Student: The target is a cupin-superfamily mannose-6-phosphate isomerase from Natronorubrum: MDYSVVDPDELEPIEDRDCDLRLVSKSAGLENVAINRFRAEPGEQLPLAYHYHEQQEEAFIVQSGTLHVETPDGEYEVPAGSVFSVRPEAPQRAYNPADAETAVEVFAIGAPAVRGDAVKYEPDDE

The starting design is a 63-residue minibinder: SRYRERMEALLALPPSEDQAPLFREKRAVLAEINASGVSAAEKIEVRELARRFQDKHAPHRPR

Folding the sequences together gives this model.
Amino acid sequence: MDYSVVDPDELEPIEDRDCDLRLVSKSAGLENVAINRFRAEPGEQLPLAYHYHEQQEEAFIVQSGTLHVETPDGEYEVPAGSVFSVRPEAPQRAYNPADAETAVEVFAIGAPAVRGDAVKYEPDDE
Amino acid sequence: SRYRERMEALLALPPSEDQAPLFREKRAVLAEINASGVSAAEKIEVRELARRFQDKHAPHRPR
């Protein structure tokens, strides 16, 4: 398959996640890059847990709404049209706060495309 | 409200091996209330309950 067009809304959602997750790069047959579309309603988070990746760097491309990201350095607010980047070993939790007015829609790109390199992060005593 | 009641019912359930049905219902409640005309205060309350649901049912390790 040399070329493909994937509409995330045509994919089946991953059902055991806090928010709507569509596995775009898997459907497109990409092997070196992970591309996932997240749509989080107010009160939902993108990851399974506050975590970091051992090898993968990530970019969150915000399509609509405002993405909030908890990190050890503090909170970041990422408006639509902006990109938030995360280096390997940097902990983060991306979410849409409960008092938001709209959903947030984000494409997350990760490289290399590895599974199982996410490590749960325990911040300073809950 | 009916949204609060649905979310409280989810919170009362123990974690299970197959969490997909629980997360599916949680997402449905939020999608429905967010599209509804109920007050902002009620929406925020239900969203906070959904956050507690995630905290209770989140796996110890990311998948």

Where do they meet?

Tutor: The binder's second helix lies along the target's acidic loop, E15 to D18. Its third helix faces target P42, Q45 and A98, and its tail reaches target L48 and K120. Every structure here is modelled, so read each effect on binding as a prediction rather than a measurement.

Student: Verdict on A to E at position 20 with I to H at position 44?

Tutor: Strongly detrimental, by prediction. Binder A20 rested against target E15, and binder I44 against target D99. The candidate has no reliable pose. An acid beside an acidic loop may be repelled, but the edits cannot be separated here.

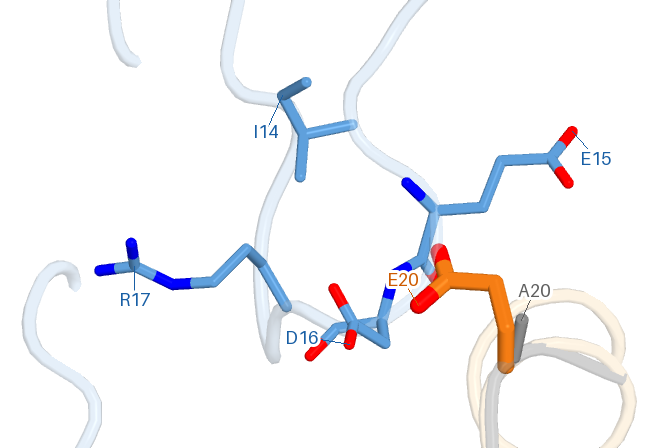
A to E at position 20, overlaid on the earlier pose near target E15 and D16, with the old side chain gray, the new one orange and target residues blue. The close-ups each come from a single predicted structure, whose polar contacts are dashed; the text follows the consensus of the predictions, so the two can differ.

Student: Is a candidate with A to T at position 20, F to I at 23, R to H at 27 and R to P at 63 better, worse or the same?

Tutor: Worse, as modelled, with its placement uncertain. Binder F23 covered target D16 to D18, and binder R27 hydrogen-bonded to the backbone of target E15 and R17. Shorter side chains may not reach that loop.

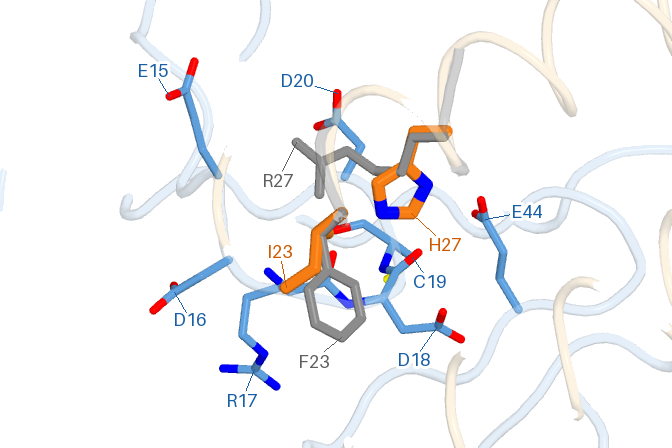
R to H at position 27 and F to I at 23, overlaid on the earlier pose beside target E15 to D20.

Student: Characterise the effect of Q to M at position 54 with P to A at 62.

Tutor: Favourable: predicted binding improves. Binder M54 keeps contact with target D18 but gives up the hydrogen bond to target L48, and binder A62 only brushes target A118 to K120. The benefit may be indirect: binder R51 leaves the like-charged target R93 and forms a salt bridge with target D18. This becomes the working design.

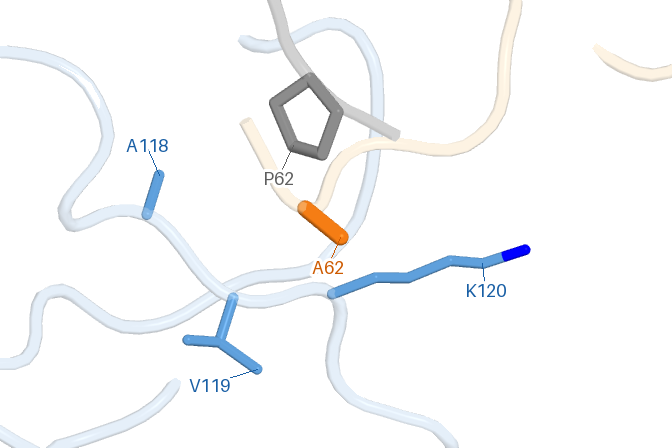
P to A at position 62 near target A118, V119 and K120, with the old binder overlaid on the new pose.

Student: Do A to L at position 20, K to I at 26, A to G at 58 and R to K at 63 weaken the interaction?

Tutor: Yes, the prediction is much weaker, with no dependable pose. Binder K26 formed salt bridges with target D18 and E44, which isoleucine cannot do. That is a plausible cause, though the other edits may contribute.

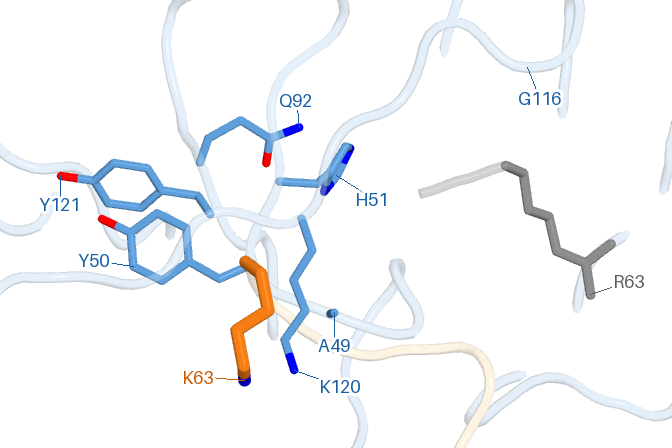
R to K at position 63, overlaid on the earlier pose near target Y50, H51 and K120.

Student: Is R to I at position 47, E to K at 48, R to K at 51 and M to Q at 54 an upgrade?

Tutor: No, a large predicted downgrade, and the pose shifts. Binder I47 loses the hydrogen bond to the backbone of target A98. Binder K51 loses the bridge to target D18 and sits by the positive target R93. Binder Q54 regains its bond to target L48, apparently without compensating.

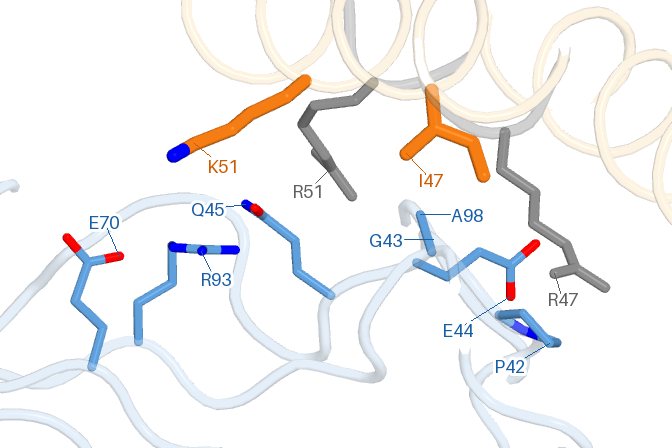
R to I at position 47 and R to K at 51, near target P42, Q45, R93 and A98.

Student: Say we engineer in F to H at position 23 and R to I at 27. Gain, loss or no real change?

Tutor: A large predicted loss, leaving no trustworthy pose. Both binder residues lay against the acidic loop. Isoleucine cannot supply arginine's charge or side-chain hydrogen bonds, though the histidine may share the blame.

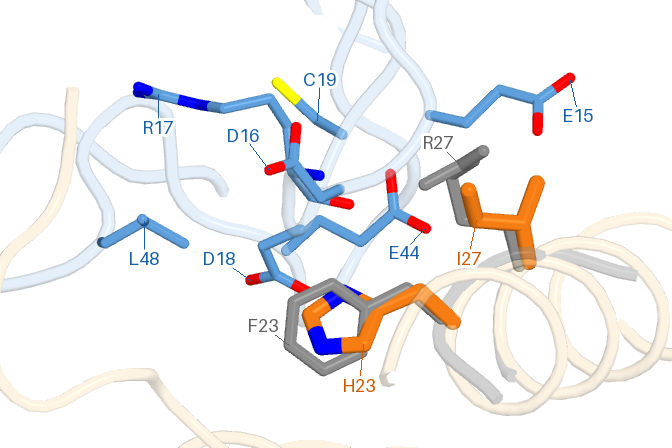
R to I at position 27 and F to H at 23, overlaid on the earlier pose beside target E15 to C19.

Student: Verdict on M to Y at position 54 with R to Y at 61?

Tutor: Detrimental, in the prediction. Binder Y54 adds a hydrogen bond to the backbone of target L48. Binder Y61 spreads from target L48 across A49, A118 and K120 and hydrogen-bonds to target H51. These richer contacts do not explain the decline.

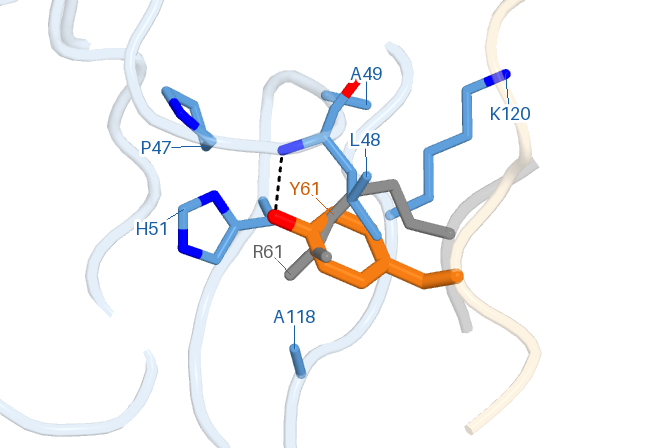
R to Y at position 61, among target L48, A49, H51, A118 and K120.

Student: Is R to M at position 47, alone, better, worse or the same?

Tutor: Far worse, as computed. Methionine still lies against target P42 and A98 but loses the hydrogen bond to the latter's backbone. Binder R51 also loses its bridge to target D18, so the cost may come from disturbing neighbouring contacts.

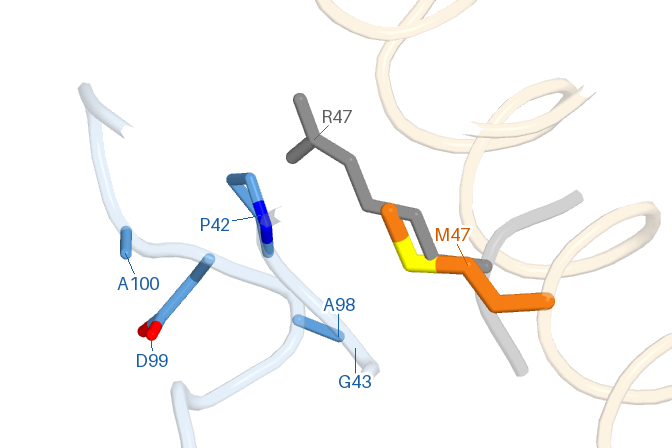
R to M at position 47, near target P42, G43 and A98.

Student: Characterise R to G at position 47, M to N at 54, P to A at 59 and A to L at 62.

Tutor: Favourable: modelled binding improves, in a shifted pose. Binder N54 hydrogen-bonds to target D18 and the backbone of target L48. Binder L62 nestles against target A49 and H51 and pairs backbones with target A118. Binder G47 and A59 hardly reach the target, so arginine at 47 is dispensable in this arrangement. No edit earns sole credit, and all pass into the working design.

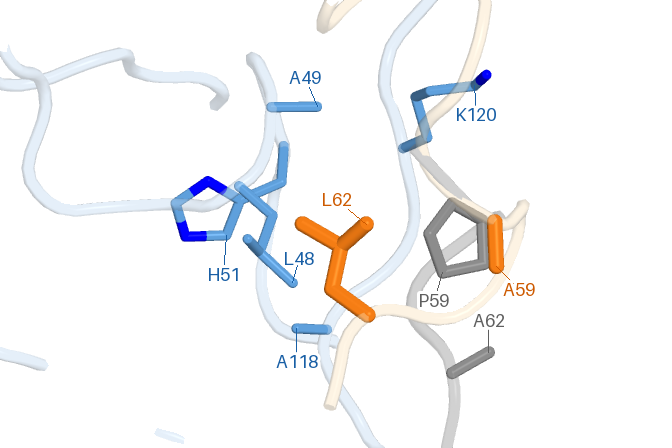
A to L at position 62 and P to A at 59 near target A49, H51, A118 and K120, with the old binder overlaid on the new pose.

Student: Do N to A at position 54 and R to F at 61 weaken the interaction?

Tutor: Yes, greatly, by prediction, and the pose moves. Alanine loses asparagine's hydrogen bonds. Binder R61 had a salt bridge with target E54 and a bond to the backbone of target G116, whereas F61 lies against target L48, A49 and H51. Nonpolar contact seems a poor exchange for those polar links.

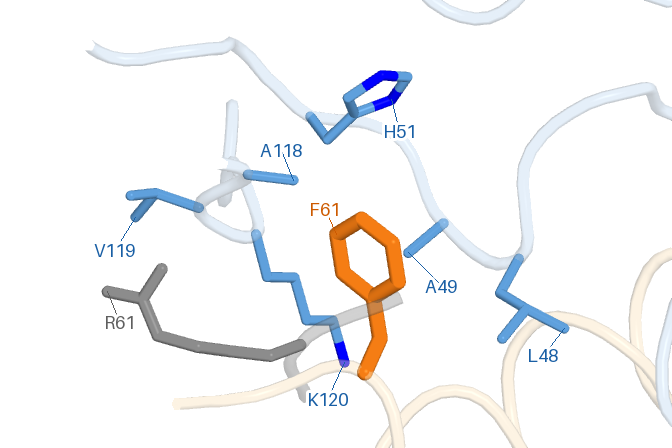
R to F at position 61 near target L48, A49, H51 and K120, with the old binder overlaid on the new pose.

Student: Is K to I at position 26, R to F at 27, L to S at 30 and H to D at 60 an upgrade?

Tutor: No, a steep predicted downgrade, without a credible pose. Binder K26 and R27 bridged to target D18 and E44 respectively, and binder H60 rested on target V119. Removing positive charges while adding an acid probably suits this acidic surface badly.

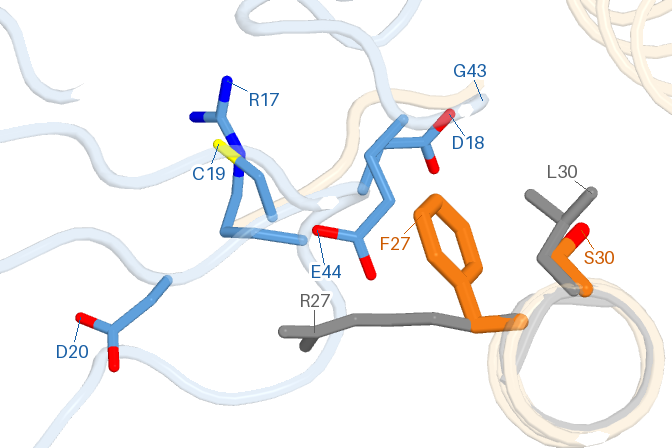
R to F at position 27 and L to S at 30, overlaid on the earlier pose near target D18, C19 and E44.

Student: Say we introduce K to E at position 26 and R to A at 63. Gain, loss or no real change?

Tutor: A heavy predicted loss, and no pose is convincing. The binder's partner for target D18 now carries the same charge, which probably repels it. Alanine also removes binder R63's side-chain bond to the backbone of target D16.

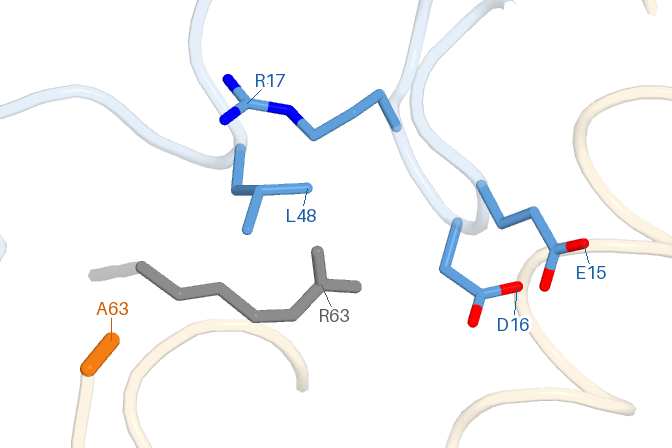
R to A at position 63, overlaid on the earlier pose near target D16, R17 and L48.

Student: Verdict on K to Y at position 26, A to E at 41, I to A at 44 and R to I at 63?

Tutor: Strongly detrimental, as modelled, with placement unresolved. Tyrosine cannot replace binder K26's salt bridge. Binder I44's contact with target D99 and R63's with target D16 are also at stake, while binder A41 had no lasting contact.

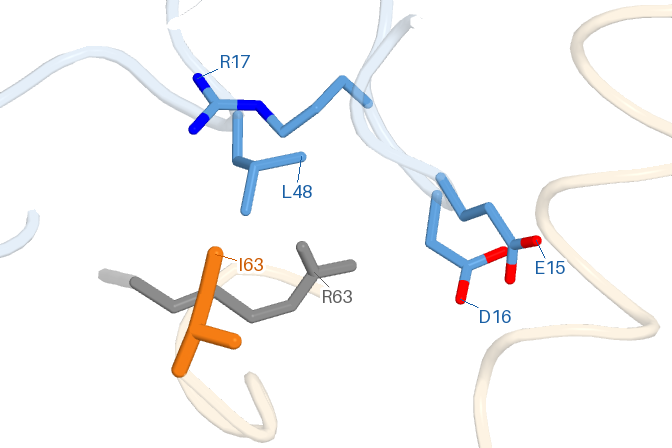
R to I at position 63, overlaid on the earlier pose near target D16, R17 and L48.

Student: Is R to H at position 24, I to P at 44, R to D at 51 and L to E at 62 better, worse or the same?

Tutor: Far worse in the prediction, with no settled pose. Binder R24 and R51 bridged to target D16 and E70 respectively. Proline may distort the third helix, and glutamate puts charge where leucine lay against target A49 and H51. Any of these could matter.

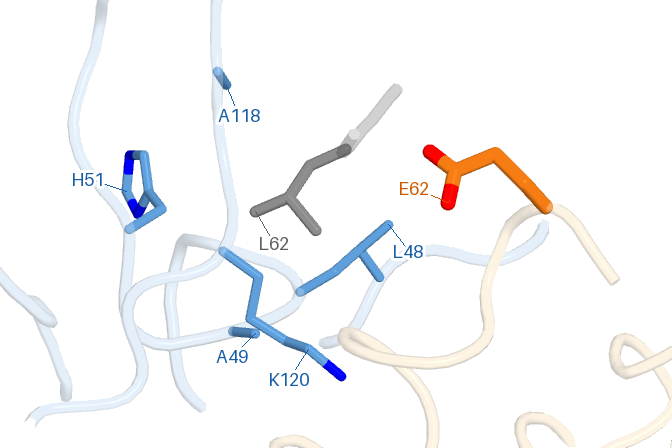
L to E at position 62, overlaid on the earlier pose near target A49, H51 and A118.

Student: Characterise I to L at position 33 with I to H at 44.

Tutor: Favourable: computed binding improves. Binder L33 just grazes target A98, and H44 loosens the contact with target D99. The gain may arise elsewhere: binder K43 meets target D99, binder R51 meets target Y95, and binder D55 bonds to the backbone of target Y50, although binder R24 and R27 lose salt bridges. Both edits join the working design.

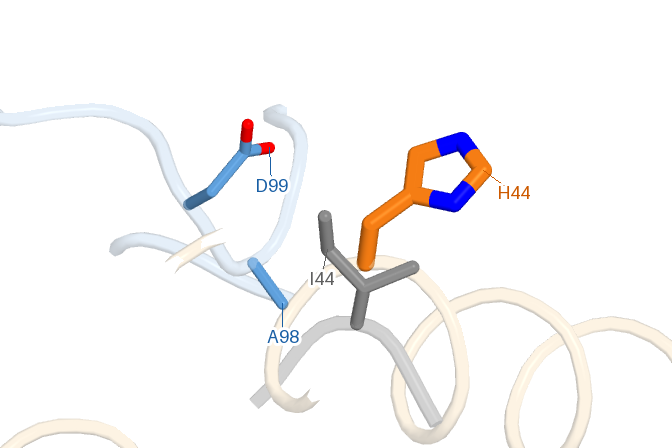
I to H at position 44, beside target A98 and D99.

Student: Do K to Y at position 26, L to I at 33, R to E at 51 and A to P at 58 weaken the interaction?

Tutor: Yes, sharply, by prediction, and the pose is unreliable. Glutamate might seem to suit target R93, but the candidate also gives up binder K26's bridge to target D18. Proline could additionally disturb binder A58's backbone bond to target K120.

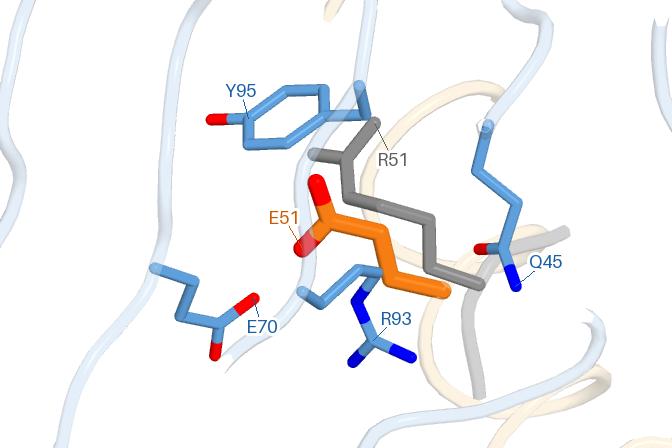
R to E at position 51, overlaid on the earlier pose near target E70, R93 and Y95.

Student: Is A to E at position 20, alone, an upgrade?

Tutor: Yes, a predicted upgrade, and it is kept. Binder A20 had no lasting contact by now. E20 touches target D16 despite their like charges, and binder R27 gains a bond to that residue's backbone, which may be the benefit. E20 and H44 fared badly together in the starting design, so their effect seems to depend on the surrounding sequence and pose.

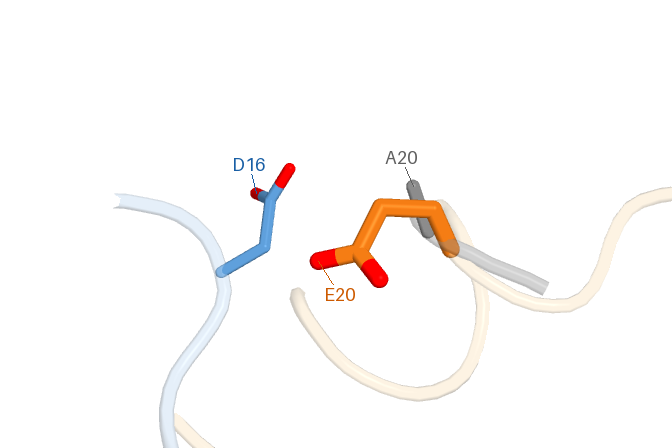
A to E at position 20, beside target D16.

Student: Which design comes out best?

Tutor: That last candidate, predicted to bind far better than the start, with a confidently modelled interface: SRYRERMEALLALPPSEDQEPLFREKRAVLAELNASGVSAAEKHEVGELARRFNDKHAAHRLR

It carries binder E20, L33, H44, G47, N54, A59 and L62.

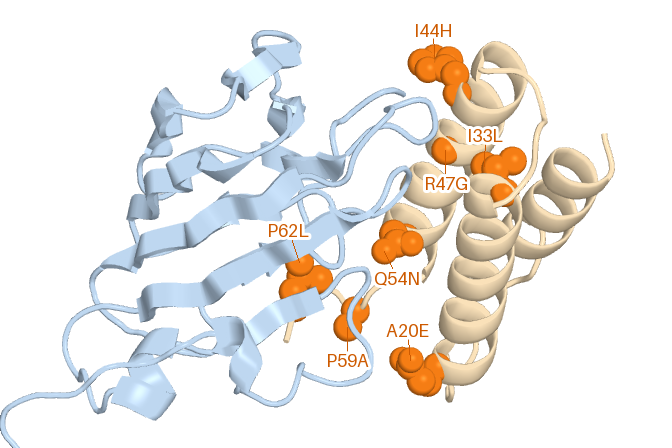
The whole final complex, with the target pale blue, the binder pale orange and side chains that differ from the start as orange spheres.

Student: What does this target want from a binder?

Tutor: The predictions favour long, positive side chains at binder positions 26 and 27, facing target D18 and its loop. Every candidate replacing either loses a reliable pose, though always alongside other edits. On the third helix, they favour N54 hydrogen-bonding to target D18 and L48, D55 bridging to target R93, and R51 lying against target R93 and Y95.

In the tail, they favour backbone pairing from H60 and L62 to target K120 and A118, with leucine against target A49 and H51, and R61 reaching target E54. They argue against neutral or acidic replacements at binder 26 and, more tentatively, aromatics at 61 and acids at 51 or 62. Extra contacts alone do not ensure a predicted gain, and an edit deserves a fresh look once the pose changes.